The target is the peptide maturation system acyl carrier-related protein from Ruminiclostridium cellobioparum.

Target sequence: MKNILSRQSVNEKLSNIFINRFGLDLETVANEDFDRHLLGNVFRLAPRDLVYIYMDIEREFGVSIPDEAVTSGALATINGTIDLICSQLYKIEQDAV

Starting minibinder sequence: MKKELSEAFEELIEKYPKPKSSEELINELLKIITKSARKYFDYEIDYKDKRKAVLADQLIDIIDENKDGDAEGVLRNLKYFKKFLDEFVKLE

A model of the two together, with the target as the first chain:
């Protein structure tokens, strides 16, 4: 059964979103920067960019991002975003009985 | 000015908790953004305040991308934009 091993697939699809929106290939990002704030000085994304990422994620992964995830800051970093997507995909699989 | 834009957003969200249409929300947002952008263009841009004009332009782009959506979707995107804007302000 497919499980968290889709994390690599999530990373690849998320990288495509970042390439399409910002020209940023996540393969070029140092591992320690995956925990940097996307709005901060390293990535310098704008608030609009995070709205676009949220919309693209729901469309491309077929998930619903709960309001609590946004308000808790899950989308603030690349790793937080990957964890959120994996969690939502796992939840969808659990509910498909 | 960041604070003023965030406060204008909050007032709009409180005024229209159940808007009749996305067009109603978009028209009110365009009024707020136009007022903010004119202020920055008229002053020939203090470099510190240039970010507020850029943020207002980015909001116009979000509105244009969502203009054919339903009003609840537009309101949700605006709430998230305000949340990210508040975080962006704190990181400065």
């Amino acid at each position: 059964m497919k499980n968290i091993l889709s994390r690599q697939s999530v990373n690849e699809k998320l990288s495509n979103i970042f390439i399409n929106r910002f020209g940023l290939d996540l393969e070029t990002v140092a591992n320690e920067d995956f925990d940097r704030h996307l709005l901060g000085n390293v990535f310098r994304l704008a608030p609009r960019d995070l709205v676009y990422i949220y919309m693209d994620i729901e469309r491309e992964f077929g998930v619903s991002i709960p309001d609590e995830a946004v308000t808790s800051g899950a989308l603030a970093t690349i790793n937080g975003t990957i964890d959120l997507i994996c969690s939502q995909l796992y939840k969808i699989e659990q509910d498909a009985v | 000015m960041k604070k003023e834009l965030s406060e204008a957003f909050e007032e709009l969200i409180e005024k229209y908790p159940k808007p009749k249409s996305s067009e109603e929300l978009i028209n009110e947002l365009l009024k707020i953004i136009t007022k903010s952008a004119r202020k920055y263009f008229d002053y020939e841009i203090d470099y510190k305040d240039k970010r507020k004009a850029v943020l207002a332009d980015q909001l116009i782009d979000i509105i244009d991308e969502n203009k054919d959506g339903d009003a609840e979707g537009v309101l949700r995107n605006l709430k998230y934009f305000k949340k990210f804007l508040d975080e962006f302000v704190k990181l400065e």

All structures and binding outcomes here are computed, not measured.

In round 1, the N77Y+F81D+F84L+F88Y variant, set against the starting design, is a weaker predicted binder. All four positions lie on binder helix 4. Originally, Asn77 rests on target Val51, Phe81 and Phe84 cover the patch around target Pro47 and Val51, and Phe88 meets target Leu39 and Pro47. The variant cannot be placed reliably. A carboxylate at position 81, facing nonpolar surface, is a plausible cost, though no substitution is isolated. The starting design remains the running best.

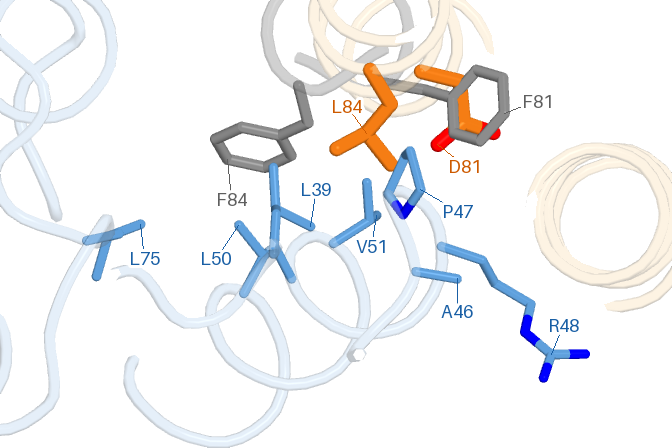
F84L and F81D, laid onto the earlier pose near target Pro47, Leu50 and Val51, with old side chains gray, new ones orange and target residues blue. In every panel, a dashed line is a polar contact in that particular model; the description keeps to bonds found in a majority of the models.

In round 2, the Q58D+I62D variant is predicted to be a weaker binder than the running best. On binder helix 3, Gln58 and Ile62 lie against target Arg48, and Ile62 also reaches target Val51. Aspartates might seem good partners for arginine, but the variant's pose is uncertain. They probably cover Val51 and the arginine's hydrocarbon stem poorly.

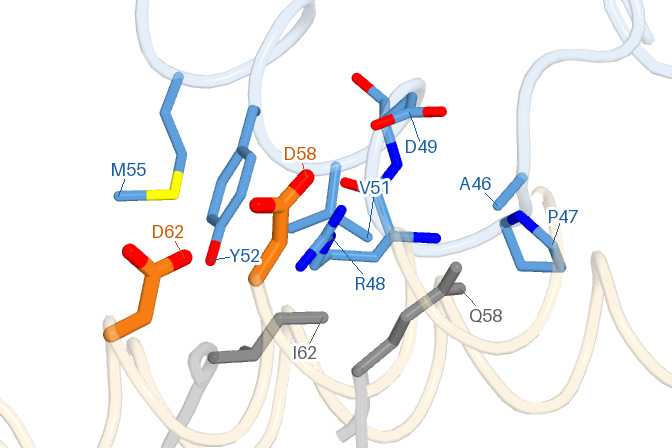
Q58D and I62D, overlaid on the earlier pose beside target Arg48, Val51 and Tyr52.

Round 3 brings D61L+K83N, and the binder is expected to bind less readily. Leucine cannot keep the salt bridge from binder Asp61 to target Arg48, and asparagine lacks the long chain that binder Lys83 lays against target Thr71. With no dependable pose, either loss could be responsible.

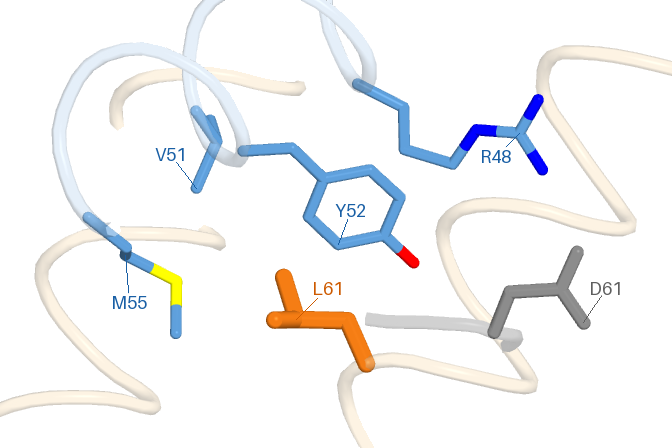
D61L, superimposed on the earlier pose near target Arg48 and Tyr52.

In round 4, adding Q58Y+Y80M should make binding weaker, by prediction. Binder Tyr80 contacts target Tyr54, Asp67 and Val70, hydrogen bonding to Asp67. Methionine gives up that ring and hydroxyl, while tyrosine at binder position 58 adds bulk beside target Arg48. The new contacts cannot be assigned, and the two effects cannot be separated.

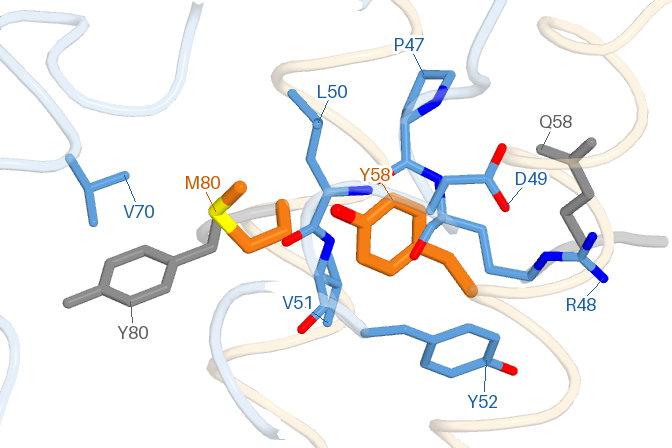
Y80M and Q58Y, laid onto the earlier pose near target Arg48, Val51 and Val70.

In round 5, D61E+E65Q+R76E+F81I likely loses to the running best on predicted binding. Beforehand, binder Asp61 pairs with target Arg48, binder Glu65 and Arg76 hydrogen bond to target Tyr52 and Tyr54 respectively, and binder Phe81 covers target Pro47, Arg48 and Val51. The variant changes reach, charge and shape together and has no trustworthy pose, so the cause stays open.

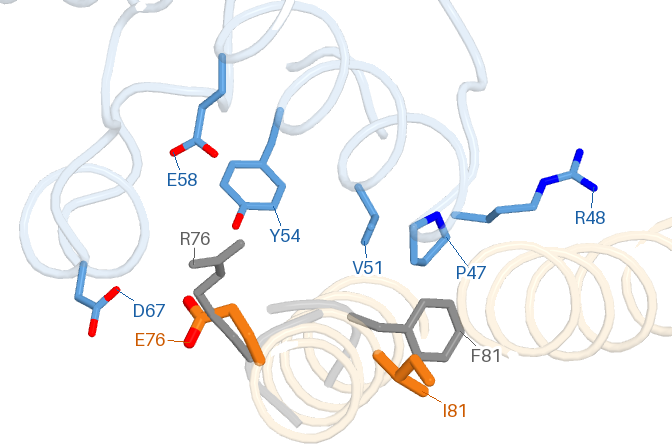
F81I and R76E, overlaid on the earlier pose near target Pro47, Val51, Tyr54 and Glu58.

In round 6, the N66I+F81L variant, set against the running best, is a weaker predicted binder. Binder Asn66, on helix 3, only grazes target Met55, whereas binder Phe81 sits centrally. Again the pose is unresolved. Aspartate, isoleucine and leucine at position 81 have now all appeared in losing variants, suggesting that the aromatic ring matters, although each came with other substitutions.

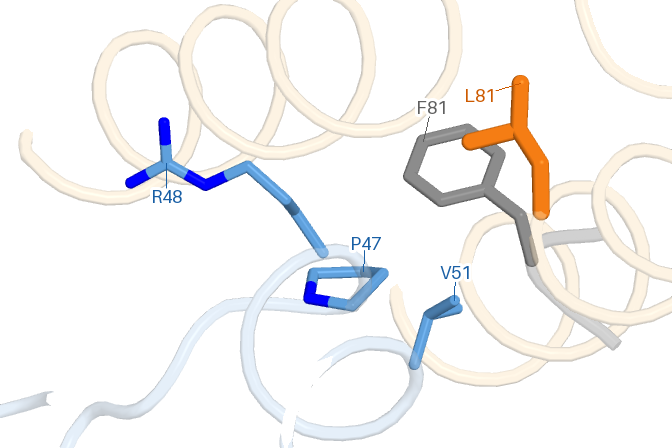
F81L, placed on the earlier pose beside target Pro47, Arg48 and Val51.

In round 7, the L85A+F88Y variant is predicted to be a stronger binder than the running best. On binder helix 4, Ala85 still touches target Pro47, and Tyr88 keeps phenylalanine's contacts with target Leu39 and Pro47. A smaller residue may let the helix settle better, but the unchanged partners do not explain the gain. Both substitutions are carried forward.

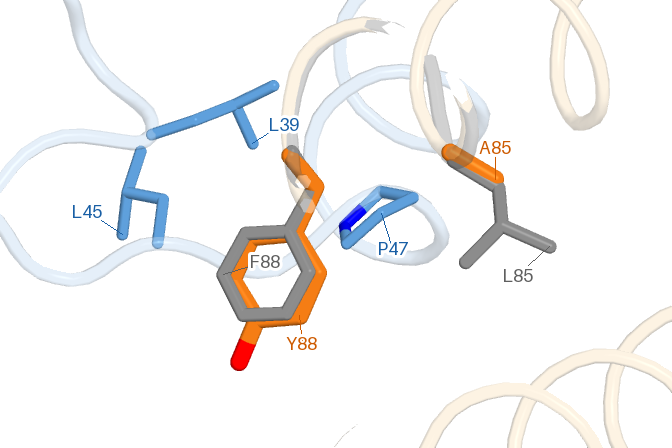
F88Y and L85A near target Leu39, Leu45 and Pro47.

Round 8 brings N77S, and the binder is expected to bind more readily. Binder Asn77 presses on target Val51, whereas serine only brushes target Val51, Tyr54 and Met55. Shrinking a polar side chain here plausibly eases crowding or the cost of burying an amide. Ser77 joins the running best.

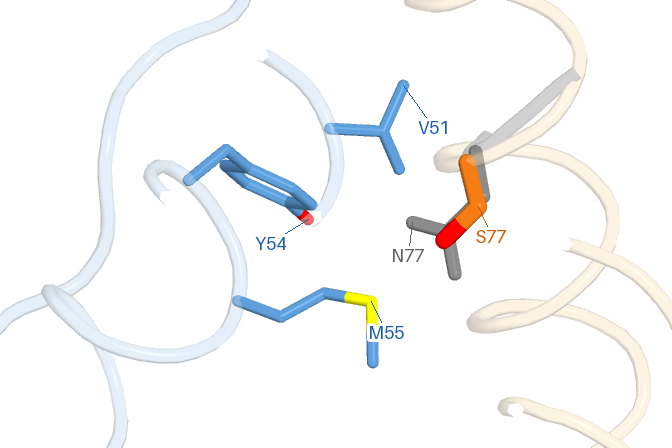
N77S beside target Val51, Tyr54 and Met55.

In round 9, adding V54D+N66Y+Y80V+K83V is predicted to make binding tighter. Binder Tyr66 keeps asparagine's contact with target Met55 and adds target Tyr52. Binder Val80 gives up the hydrogen bond to target Asp67 but gains target Val51 while retaining Tyr54 and Val70. Binder Val83 meets target Val70 as well as Thr71. Binder position 54 makes no lasting contact either way. Broader nonpolar packing may explain the gain, but the credit belongs to the group, and all four are kept.

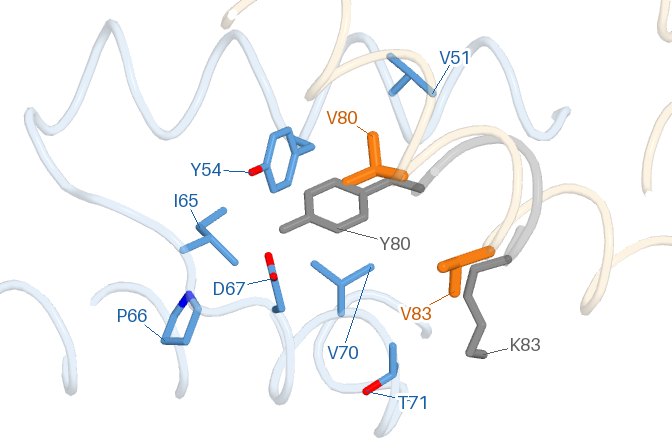
Y80V and K83V near target Val51, Tyr54, Val70 and Thr71.

In round 10, R76F+V80R+A85I+Y88A likely loses to the running best on predicted binding, by a wide margin. It removes the salt bridge from binder Arg76 to target Glu58, puts a charge in binder Val80's largely nonpolar seat, adds bulk beside target Pro47 and strips the ring that covers target Leu39. No reliable pose emerges, and several of these costs may add up.

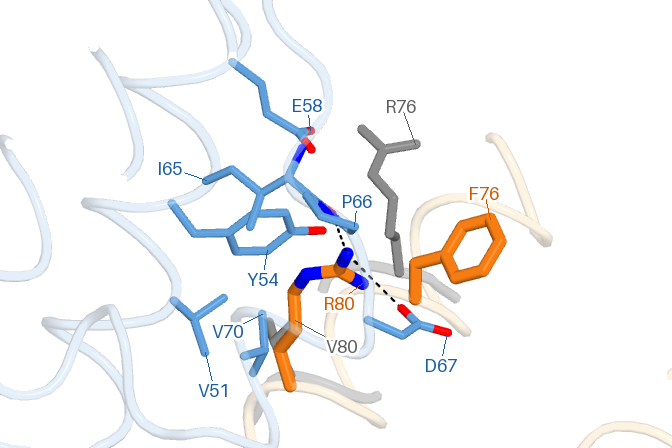
V80R and R76F near target Tyr54, Glu58, Asp67 and Val70.

In round 11, the E44N+E87Q variant, set against the running best, is predicted to be an equivalent binder. Binder position 44, in a loop, has no steady partner on the target. On helix 4, Glu87 hydrogen bonds to target His37, while Gln87 bonds to the backbone of target Val70. The trade appears even, and neither substitution is kept.

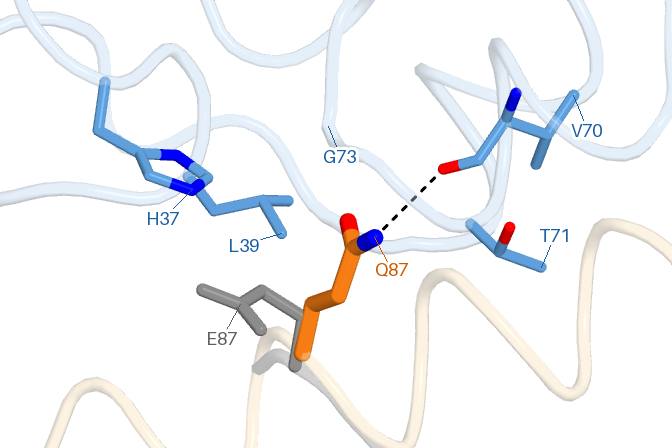
E87Q near target His37, Val70 and Thr71.

In round 12, the I62V+R76Q variant is about the same as the running best in computed binding. Binder Val62 retains isoleucine's contacts with target Arg48 and Val51. Binder Gln76 stays against target Tyr54 and exchanges the salt bridge to target Glu58 for hydrogen bonds to target Tyr54 and Asp67, which may compensate. The running best stands.

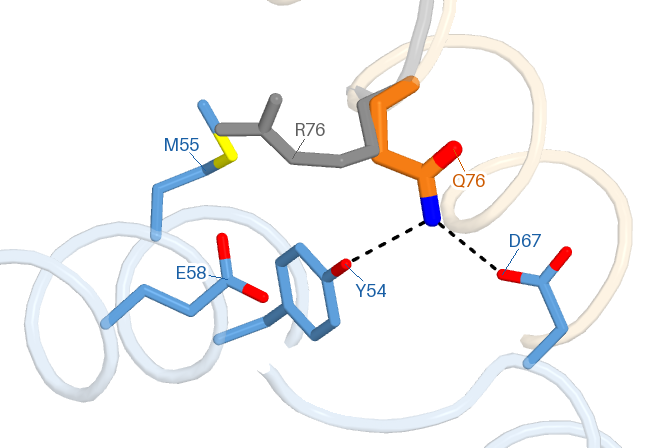
R76Q beside target Tyr54, Glu58 and Asp67.

Round 13 brings K48D+I62V, and the binder is expected to bind much as before. Binder position 48, on helix 3, makes no persistent target contact with either charge, and binder Val62 again preserves the packing. The pair is not retained.

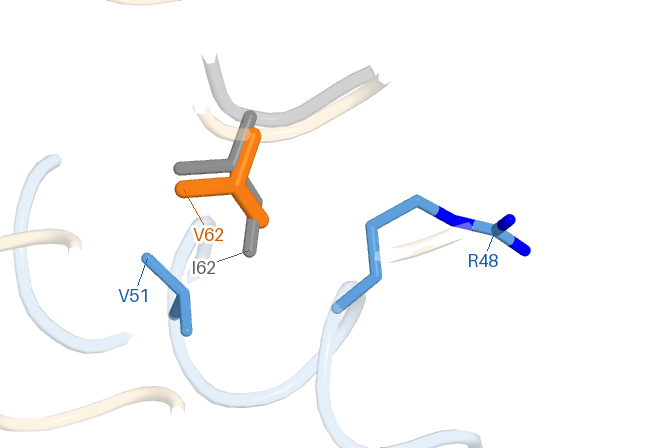
I62V near target Arg48 and Val51.

In round 14, adding I62V alone should leave predicted binding about the same. Valine is one carbon smaller than isoleucine but still branched and nonpolar, and it still reaches target Arg48 and Val51. The extra carbon seems dispensable, though the running best keeps Ile62.

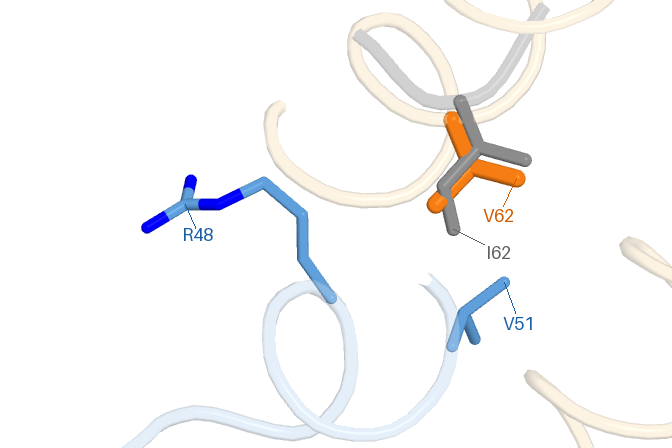
I62V with target Arg48 and Val51 alongside.

In round 15, V80R+Y88F likely loses to the running best on modelled binding. Binder Arg80 gains a salt bridge to target Asp67 and a hydrogen bond to the backbone of target Ile65, but leaves target Val51. Binder Phe88 keeps tyrosine's partners. Elsewhere, binder Arg51 gains contacts with target Leu39 and Arg44, while binder Glu65 loses its salt bridge to target Arg21 and binder Tyr66 leaves target Tyr52. The new polar contacts apparently fail to repay these losses, though the missing hydroxyl at position 88 may also contribute.

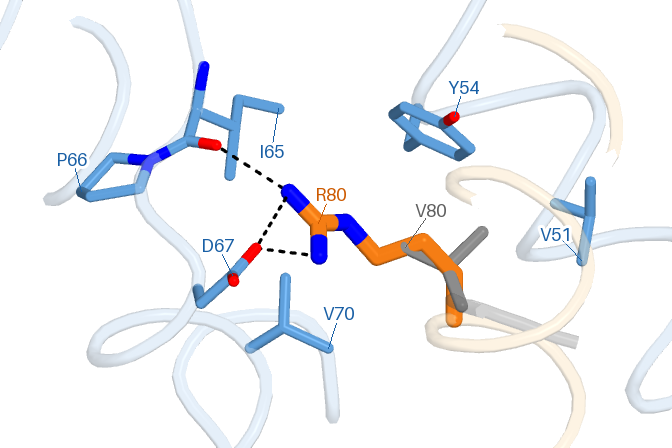
V80R near target Val51, Ile65, Asp67 and Val70.

In round 16, the F9L+E24K variant, set against the running best, is a stronger predicted binder. These positions lie on binder helices 1 and 2, and neither steadily touches the target before or after. The contacts do not explain the result; an effect on the binder's fold or overall charge is possible. Both are carried forward.

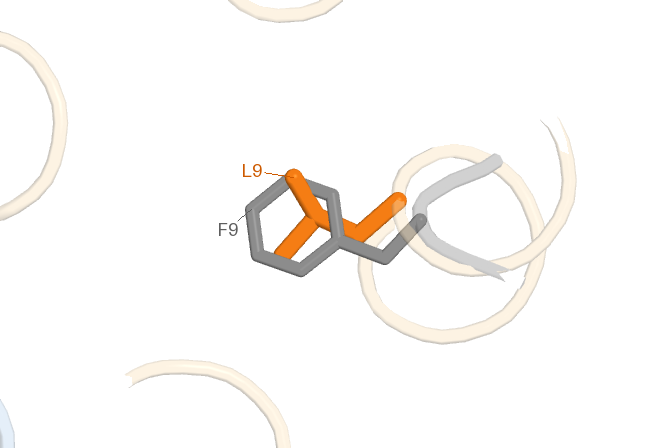
F9L, with no target residue close enough to be drawn.

In round 17, the R76Q variant is essentially no different from the running best in predicted binding. Binder Arg76 now only skims target Tyr54 and Glu58. Glutamine lies against Tyr54 and hydrogen bonds to it, and binder Leu55 gains contact with target Pro47. Added contacts need not bring a net benefit, and the substitution is not kept.

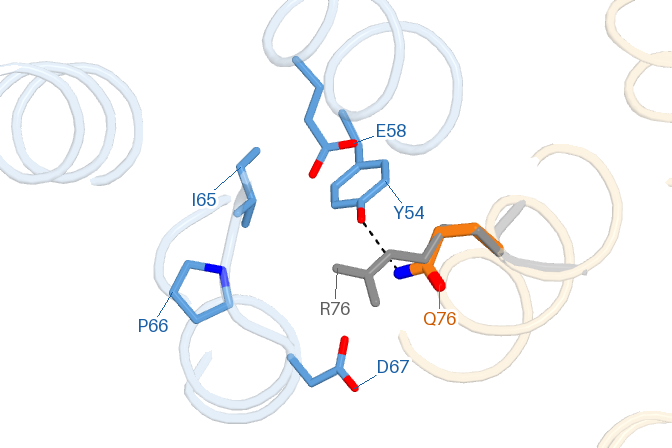
R76Q near target Tyr54, Glu58 and Asp67.

Round 18 brings K35A+R76Q, and the binder is expected to bind more readily. Binder Gln76 again replaces arginine's glancing contacts with packing and a hydrogen bond at target Tyr54. Position 35, on binder helix 2, has no steady target contact as lysine or alanine. Since R76Q alone ties, K35A seems to make the difference, by itself or together with Gln76, in a way the contacts do not reveal. Both are kept.

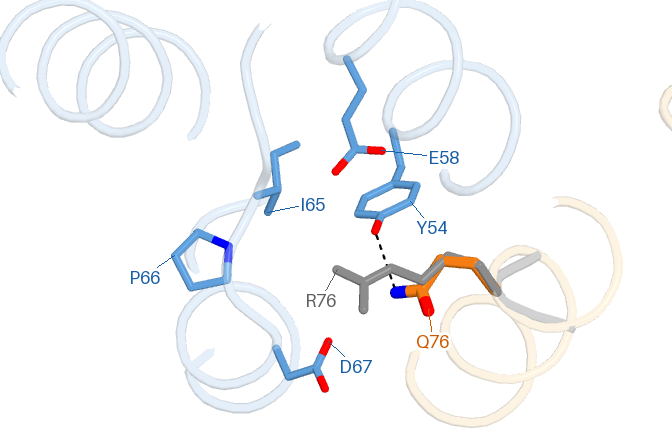
R76Q with target Tyr54, Glu58 and Asp67 nearby.

The overall best carries F9L+E24K+K35A+V54D+N66Y+R76Q+N77S+Y80V+K83V+L85A+F88Y. It has a confidently modelled interface and is predicted to bind far better than the start.

Its sequence: MKKELSEALEELIEKYPKPKSSEKLINELLKIITASARKYFDYEIDYKDKRKADLADQLIDIIDEYKDGDAEGVLQSLKVFKVFADEYVKLE

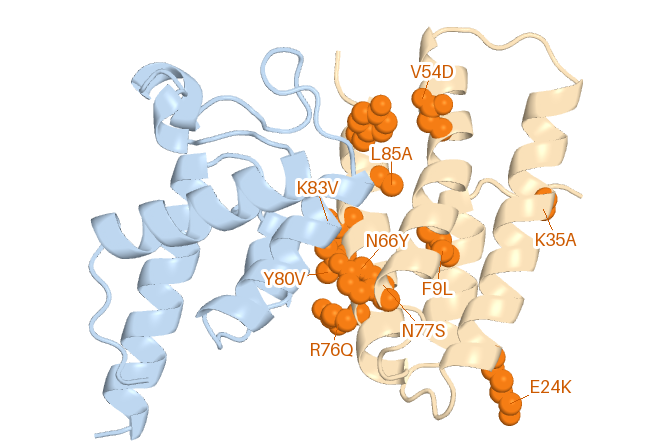
The whole final complex, with the target pale blue, the binder pale orange and side chains that differ from the start as orange spheres.

The predictions favor a nonpolar face on binder helix 4. Phe81 and Phe84 cover the patch around target Pro47 and Val51, with Phe84 extending to target Leu50, Val70 and Leu75, while binder Tyr88 and Leu91 cover target Leu39. Compact binder residues suit the spaces around these rings: Ser77, Val80, Val83 and Ala85, although only the serine's benefit is isolated.

On binder helix 3, they favor isoleucine or valine at position 62, with Gln58 and acidic Asp61 engaging target Arg48. In the best design, binder Glu65 pairs with target Arg21, and binder Tyr66 lies across target Val51, Tyr52 and Met55. Back on helix 4, position 76 accepts glutamine or arginine beside target Tyr54.

The losing variants all combine substitutions, so their warnings are tentative: avoid replacing binder Phe81, removing the ring at 88, breaking the salt bridge to target Arg48, or putting charges at binder positions 62, 80 and 81. Substitutions away from the interface can also improve predicted binding, even when contacts offer no reason.